Interviewer: The target is a DUF2493 domain-containing protein from Oxalobacteraceae.

Target sequence: MRVLITGATQWESQAAIRRELAQLPPATIIVTGDTPGIDAHAKAVALEFGFVVEAMKKTNADYRAFPGEGWKGLNVRMLATGIDLVLAFHADYGKPGCARCTLHAVTLSEQAQIPVRIFTQ

Starting minibinder: GETAGERQARKDRIMGEIIDAMIIVTITFIRREGKKLSRAQLKAKLEEYFEKVIAKKKILDEKDRNELRKTFSEIFDEAYRKFLEALRRQ

The predicted pose of the binder on its target:
């Protein structure tokens, strides 16, 4: 089972991450991006729980494919690895003009019928 | 209202969104159904889906639609090839 963790660069709480990761099967692979906040905390908690972590970084190819929006390229590449579940942690999700990166990942996931769970706290 | 430049930018955005969806939907569908359906069945079901998606986008002309069809075929071929490779490595 492959789970994408995404969300806010300002996300600090590990409590929500621990609650959700504790529910996952032991052989789960956790896929994260390369930002502070949710990606860093999800990686730390996942490693503590003994999950395999695939942390991915934005590349020059992402920026060439999406000029000025390399985060779109990373989202596409993460989802393209074969994702079974998306967990999104963003306090401002749903607010106008907020959470553009998270919304992009969620929109693609919903189009592909990948289950998505969104947490604002 | 909309300038020619604004219309072109909107078209470019819509094309990019469709291509992103083609990548993720195709990979995800093949991952779920690839052991149950033949290559031809997988491709036909995805083509049917994306023809509906493309048809809803009135800003696209026939040249744009043909470009998307070509792009889809390339995406499908690569995704299916990787699926077969993954099966052989199990």
């Amino acid at each position: 089972m492959r789970v994408l963790i995404t969300g806010a660069t300002q996300w600090e709480s590990q409590a929500a991450i621990r609650r959700e990761l504790a529910q996952l099967p032991p052989a789960t692979i956790i896929v994260t991006g390369d930002t502070p906040g949710i990606d860093a905390h999800a990686k730390a908690v996942a490693l503590e729980f003994g999950f395999v972590v695939e942390a991915m970084k934005k590349t020059n190819a992402d920026y060439r494919a999406f000029p000025g929006e390399g985060w779109k390229g990373l989202n596409v590449r993460m989802l393209a690895t074969g994702i079974d579940l998306v967990l999104a942690f963003h306090a401002d999700y749903g607010k106008p003009g907020c959470a553009r990166c998270t919304l992009h990942a969620v929109t693609l996931s919903e189009q592909a019928q990948i289950p998505v769970r969104i947490f604002t706290q | 209202g909309e300038t020619a430049g604004e219309r072109q930018a909107r078209k470019d955005r819509i094309m990019g969104e469709i291509i992103d969806a083609m990548i993720i939907v195709t990979i995800t569908f093949i991952r779920r159904e690839g052991k149950k359906l033949s290559r031809a069945q997988l491709k036909a079901k995805l083509e049917e889906y994306f023809e509906k998606v493309i048809a809803k986008k009135k800003i696209l002309d026939e040249k744009d639609r043909n470009e998307l069809r070509k792009t889809f075929s390339e995406i499908f071929d690569e995704a299916y090839r990787k699926f077969l490779e993954a099966l052989r490595r199990q």

All structures and binding outcomes here are computed predictions, not measurements.

What is the impact of the binder changes p.Ala21Tyr/p.Ile23Met/p.Ile24Lys on binding strength?

Designer: Predicted binding strength falls sharply. In the binder's first helix, Ala21 starts out grazing target Leu108 and Gln111, Ile23 rests on target Val76, and Ile24 lies against target Val76, Leu79 and Ala80. The mutant cannot be placed reliably, so its contacts are unknown. Lysine may suit that nonpolar patch poorly, but no single change can be blamed. The starting design remains the template, the best design so far.

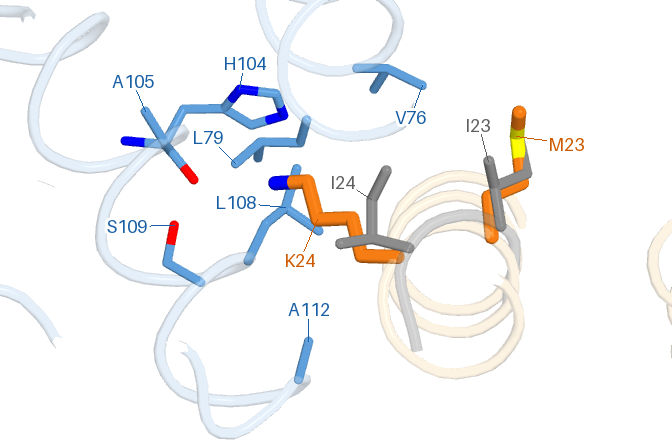
Binder changes p.Ile24Lys/p.Ile23Met, laid onto the earlier pose near target Val76, Leu79 and Leu108, with old side chains gray, new ones orange and target residues blue. Each close-up shows one of several predicted models, with close polar atoms joined by dashes; the text follows the consensus of the predictions, so the two can differ.

Interviewer: What does p.Thr28Ala do to complex formation?

Designer: Complex formation is predicted to be favoured. Binder Thr28 sits against target Ala112 and Ile114. Alanine keeps only the Ile114 contact, while binder Arg32 gains a hydrogen bond to target Gln113. A small side chain with no hydroxyl may fit this nonpolar spot more easily. This mutant becomes the template.

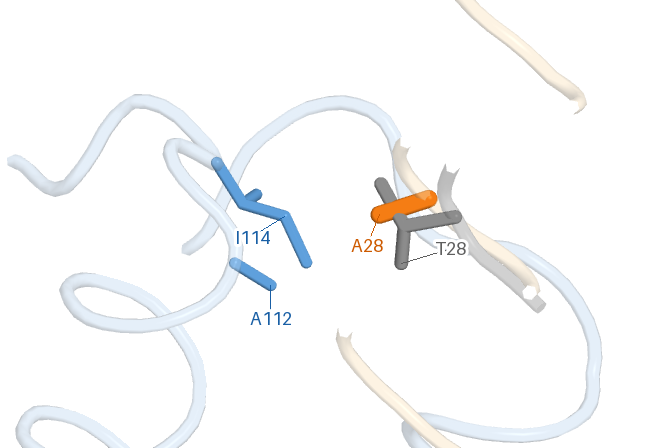
Binder change p.Thr28Ala beside target Ala112 and Ile114.

Interviewer: Does p.Ala28Gly make it bind better?

Designer: No, it is predicted to bind far worse. The methyl group of binder Ala28 rests on target Ile114, and without it no dependable binding arrangement emerges. Glycine probably costs both that contact and some helix stability. The template keeps alanine.

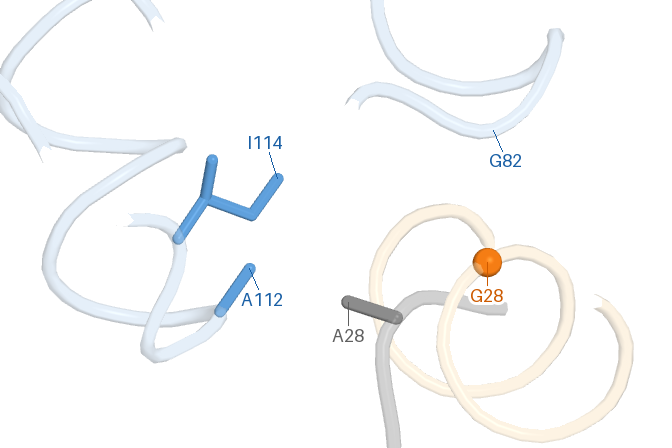
Binder change p.Ala28Gly near target Gly82, Ala112 and Ile114.

Interviewer: Would the p.Ala21Leu mutant bind less well than the template?

Designer: No, it is expected to bind better. Binder Ala21 hardly reaches target Leu108 and Gln111, whereas leucine settles against Gln111. Binder Ile24 also trades target Ala80 for Leu108, and binder Val25 loses target Gln111. The longer nonpolar side chain plausibly fills space that alanine leaves open. Leu21 is carried forward.

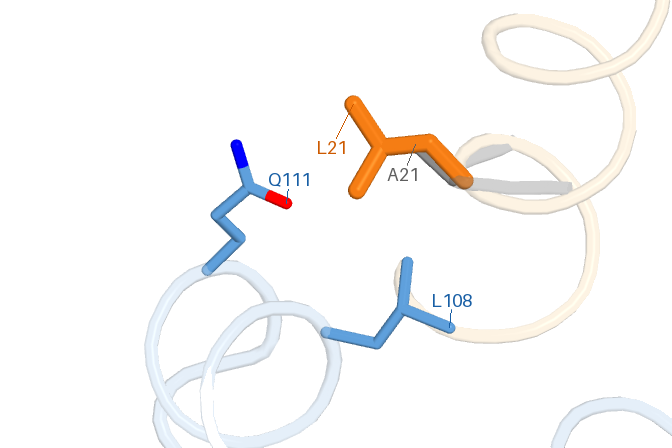
Binder change p.Ala21Leu beside target Leu108 and Gln111.

Interviewer: Does p.Ile27Leu improve, impair or maintain binding?

Designer: It is predicted to impair binding severely. Binder Ile27 lies against target Ala80, and leucine touches both Ala80 and Gly82, so the contacts alone do not explain the loss. Leucine branches farther from the backbone, a shape that may fit poorly here. Ile27 stays.

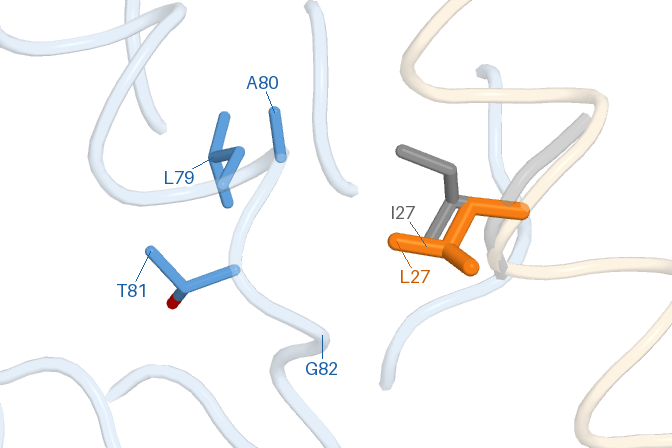
Binder change p.Ile27Leu near target Leu79, Ala80, Thr81 and Gly82.

Interviewer: True or false: with p.Ala28Gly, now alongside Leu21, the binder no longer binds as well as the template.

Designer: True, predicted binding is much weaker. Binder Gly28 loses target Ile114 and finds no lasting partner. Binder Arg32 also loses its hydrogen bonds to target Ala112 and Gln113. Binder Leu21 gains contact with target Ala112, and binder Tyr49 hydrogen-bonds to the backbone of target Gln111, but these apparently cannot compensate. Ala28 stays, having outperformed glycine in both settings.

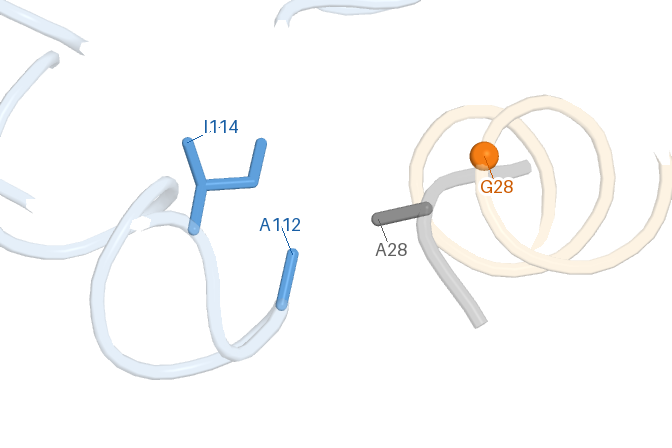
Binder change p.Ala28Gly beside target Ala112 and Ile114.

Interviewer: How does p.Ile23Lys affect binding strength?

Designer: Computed binding strength increases. In this template, binder Ile23 only brushes target Ala80, and lysine does the same, while binder Ile27 gains contact with target Gly82. A flexible, charged side chain may suit the interface edge, though no new salt bridge accounts for the gain. Lys23 joins the template.

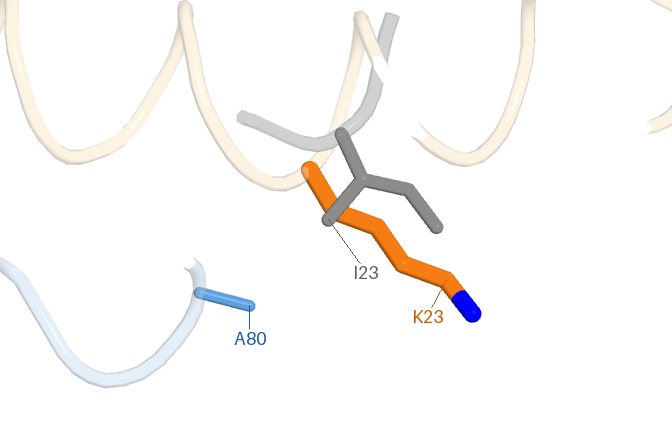
Binder change p.Ile23Lys beside target Ala80.

Interviewer: What do you predict for complex formation with p.Lys23Glu?

Designer: It is predicted to be disfavoured. Binder Lys23 skims target Ala80, and glutamate skims Val76 and Ala80. Such faint contacts explain little, so the charge reversal is only a possible cause. The template retains lysine.

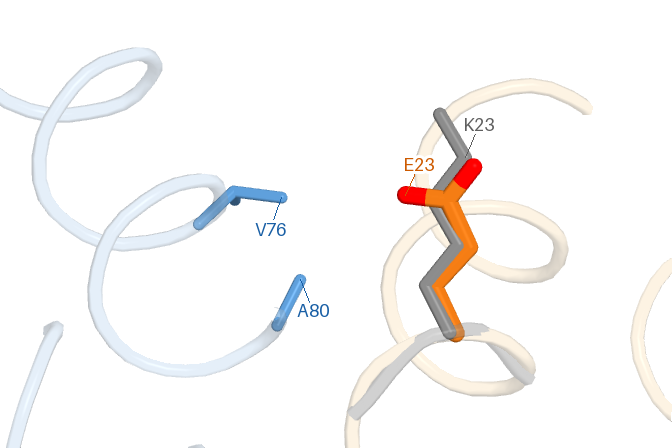
Binder change p.Lys23Glu near target Val76 and Ala80.

Interviewer: Does p.Asp20Gly/p.Ile24Val/p.Ile27Val make it bind better?

Designer: Yes, modelled binding goes up. Binder Asp20 leans on target Val76, which glycine scarcely touches. Binder Val24 keeps target Val76 and Leu79 but gives up Leu108, and binder Val27 keeps target Ala80 but gives up Gly82. Elsewhere, binder Lys23 now rests on target Val76, and binder Arg32 loses its hydrogen bond to the backbone of target Gln113.

Smaller side chains may seat the helix more comfortably, or removing a charge beside a nonpolar residue may help, but the effects cannot be separated. All three changes enter the template.

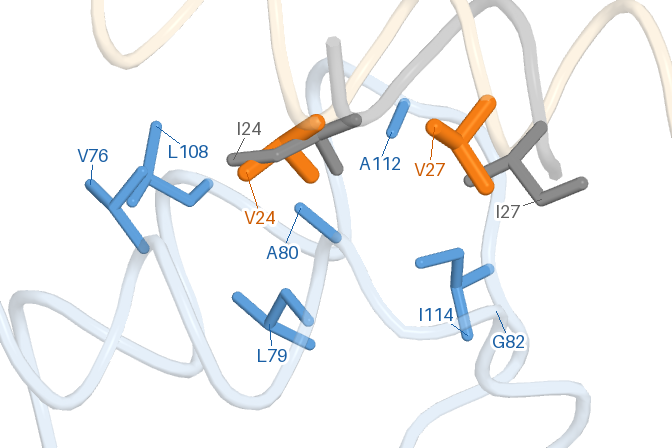
Binder changes p.Ile24Val/p.Ile27Val near target Val76, Leu79, Ala80, Gly82 and Leu108.

Interviewer: Would the p.Glu17Asp mutant bind less well than the template?

Designer: No, it is expected to bind about as well. Binder Glu17 forms a salt bridge with target Lys72, and the shorter aspartate preserves it. Either acid seems able to reach. The template keeps Glu17.

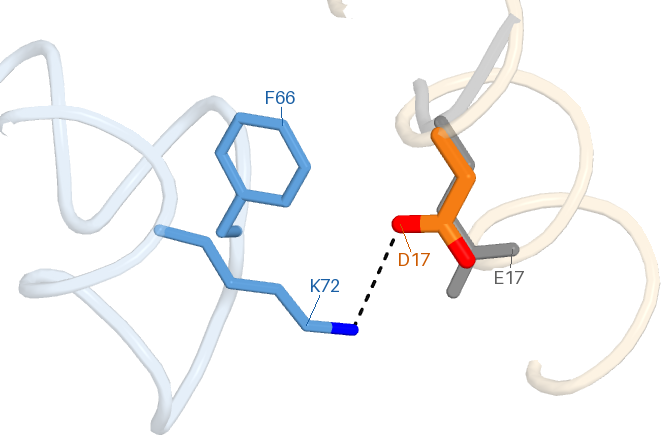
Binder change p.Glu17Asp near target Phe66 and Lys72.

Interviewer: Is p.Gly16Tyr likely to improve, impair or maintain binding?

Designer: It is predicted to maintain binding. Binder Gly16 makes only glancing contact with target Phe66, while tyrosine lies against both Ala65 and Phe66. Covering more of this surface brings no evident benefit, so Gly16 stays.

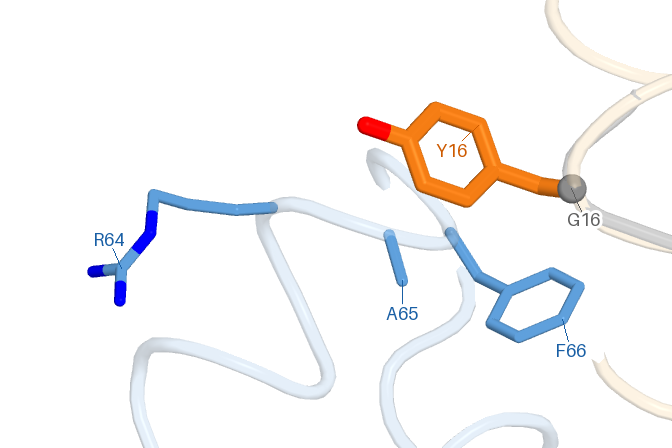
Binder change p.Gly16Tyr near target Arg64, Ala65 and Phe66.

Interviewer: True or false: with p.Gly16Ala, the binder no longer binds as well as the template.

Designer: False, predicted binding is about the same. Binder Ala16 meets target Phe66 more fully than glycine does. With glycine, alanine and tyrosine faring alike, this position appears tolerant of size. The template is unchanged.

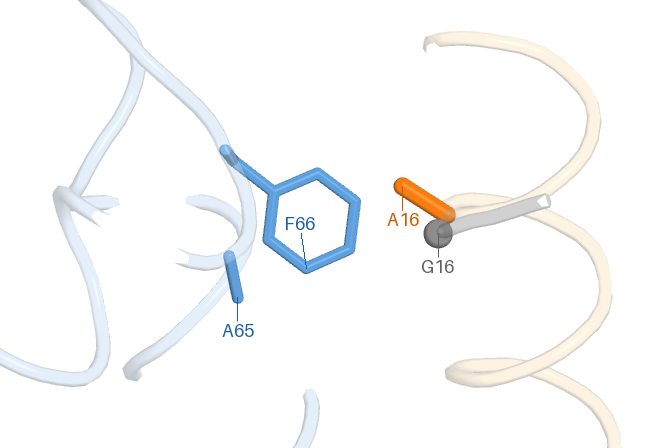
Binder change p.Gly16Ala beside target Ala65 and Phe66.

Interviewer: What is the impact of p.Leu21His/p.Val27Leu/p.Arg31His on binding strength?

Designer: Predicted binding strength drops steeply. Binder His21 keeps target Gln111 but loses Leu108, and binder Leu27 touches target Ala80 as valine does. Binder Arg31 lies against target Gly82 and forms a salt bridge with Asp84, whereas histidine holds neither. Binder Val25 gains target Gln111, but binder Ala28 loses target Ile114.

The missing salt bridge is a plausible cause, as is Leu27 given its earlier result, but this mutant isolates neither. None of the changes is kept.

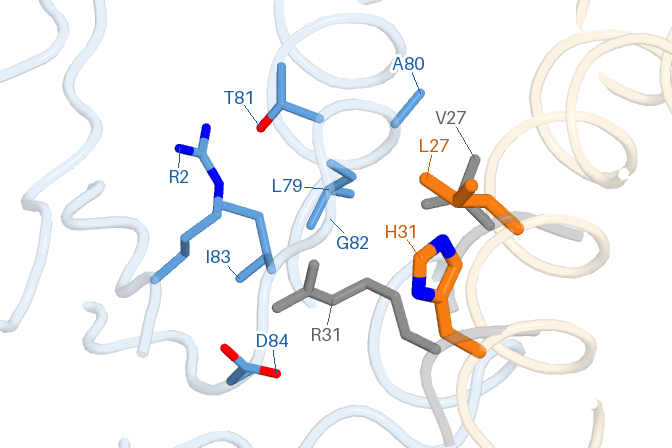
Binder changes p.Val27Leu/p.Arg31His near target Ala80, Gly82 and Asp84.

Interviewer: What does p.Arg31Asp do to complex formation?

Designer: Complex formation is predicted to be strongly disfavoured. Binder Asp31 loses arginine's salt bridge with target Asp84 and only just reaches Gly82. A short, negative side chain replaces a long, positive one and may also repel Asp84. Arg31 stays, and this single change supports its importance.

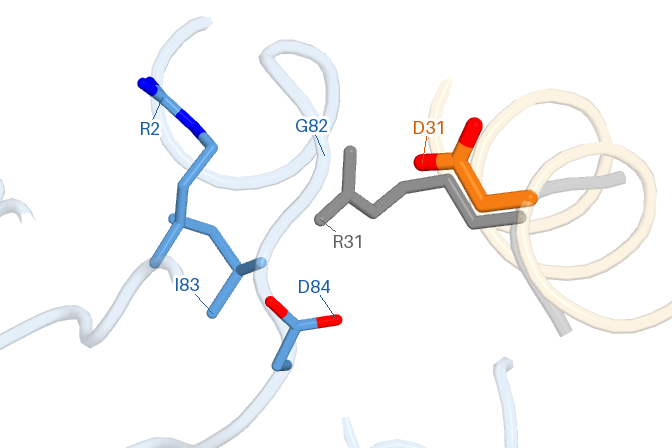
Binder change p.Arg31Asp near target Arg2, Gly82, Ile83 and Asp84.

Interviewer: Does p.Glu17Ile/p.Arg31Leu/p.Arg32Gln make it bind better?

Designer: No, it is predicted to bind much worse. In the template, binder Glu17 and Arg31 form salt bridges with target Lys72 and Asp84, respectively. Binder Arg32 hydrogen-bonds to target Gln113 and the backbone of Ala112. The mutant removes all three charges and has no trustworthy placement on the target. These polar links may help position the helix, though their separate shares are unclear here. The template stands.

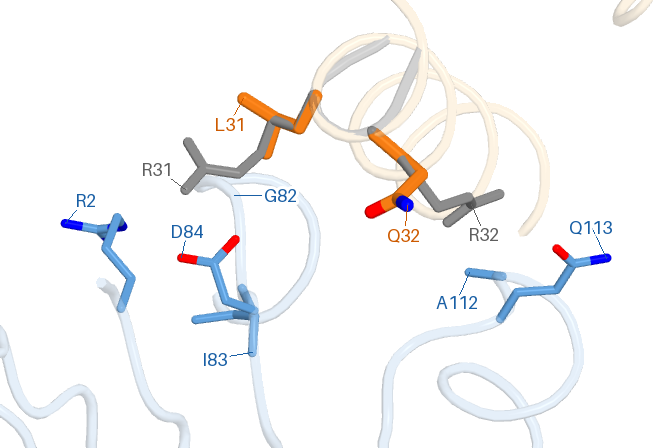
Binder changes p.Arg32Gln/p.Arg31Leu, laid onto the earlier pose near target Gly82, Asp84, Ala112 and Gln113.

Interviewer: Would the p.Arg32Met mutant bind less well than the template?

Designer: Yes, far less well in the prediction. Binder Arg32's hydrogen bonds to target Gln113 and the Ala112 backbone disappear, methionine finds no stable contact, and the binder shifts on the target. Methionine's side chain is long but cannot donate hydrogen bonds, suggesting that length alone is insufficient. Arg32 stays.

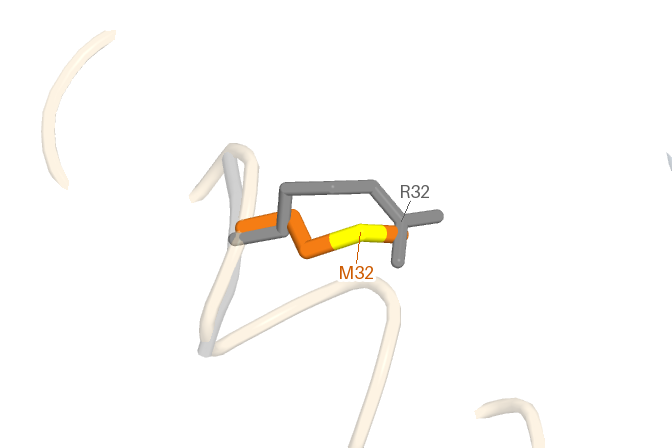
Binder change p.Arg32Met, with the old binder laid onto the new pose and no target residue close enough to be drawn.

Interviewer: Which design ranks best overall?

Designer: The template carrying p.Asp20Gly/p.Ala21Leu/p.Ile23Lys/p.Ile24Val/p.Ile27Val/p.Thr28Ala. It is predicted to bind far better than the starting design, with a confidently modelled interface.

Its sequence is: GETAGERQARKDRIMGEIIGLMKVVTVAFIRREGKKLSRAQLKAKLEEYFEKVIAKKKILDEKDRNELRKTFSEIFDEAYRKFLEALRRQ

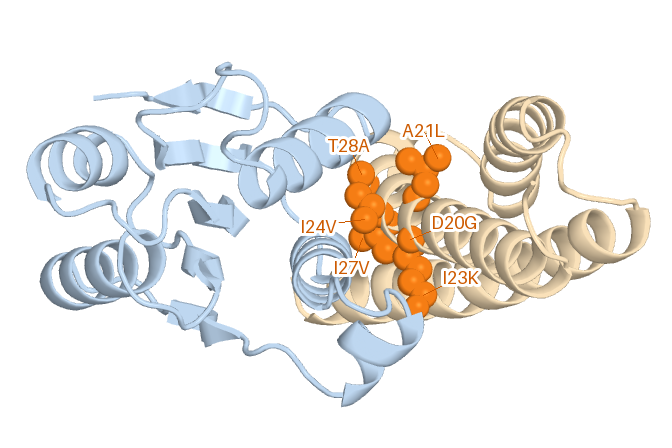
The whole final complex, with the target pale blue, the binder pale orange and side chains that differ from the start as orange spheres.

Interviewer: What does this target want from a binder?

Designer: The predictions favour a helix with a compact nonpolar face flanked by charged residues. Binder Leu21 covers target Leu108 and Gln111. Binder Val24 meets target Val76 and Leu79, binder Val25 meets target Ala112, and binder Val27 meets target Ala80, although the valines at 24 and 27 are supported only together with Gly20. At binder position 28, facing target Ile114, alanine is favoured over both threonine and glycine.

At one end of that face, the predictions favour arginine at binder position 31 for target Asp84, and at 32 for target Gln113 and the Ala112 backbone. At the other, either acid at binder position 17 pairs with target Lys72. Along the binder's edge, lysine is preferred at 23, while 16 is permissive.

In the binder, the predictions argue against leucine at 27, glycine at 28, glutamate in place of Lys23 and giving up either Arg31 or Arg32. Less certainly, they argue against pointing a charge from position 24 into the target's nonpolar patch.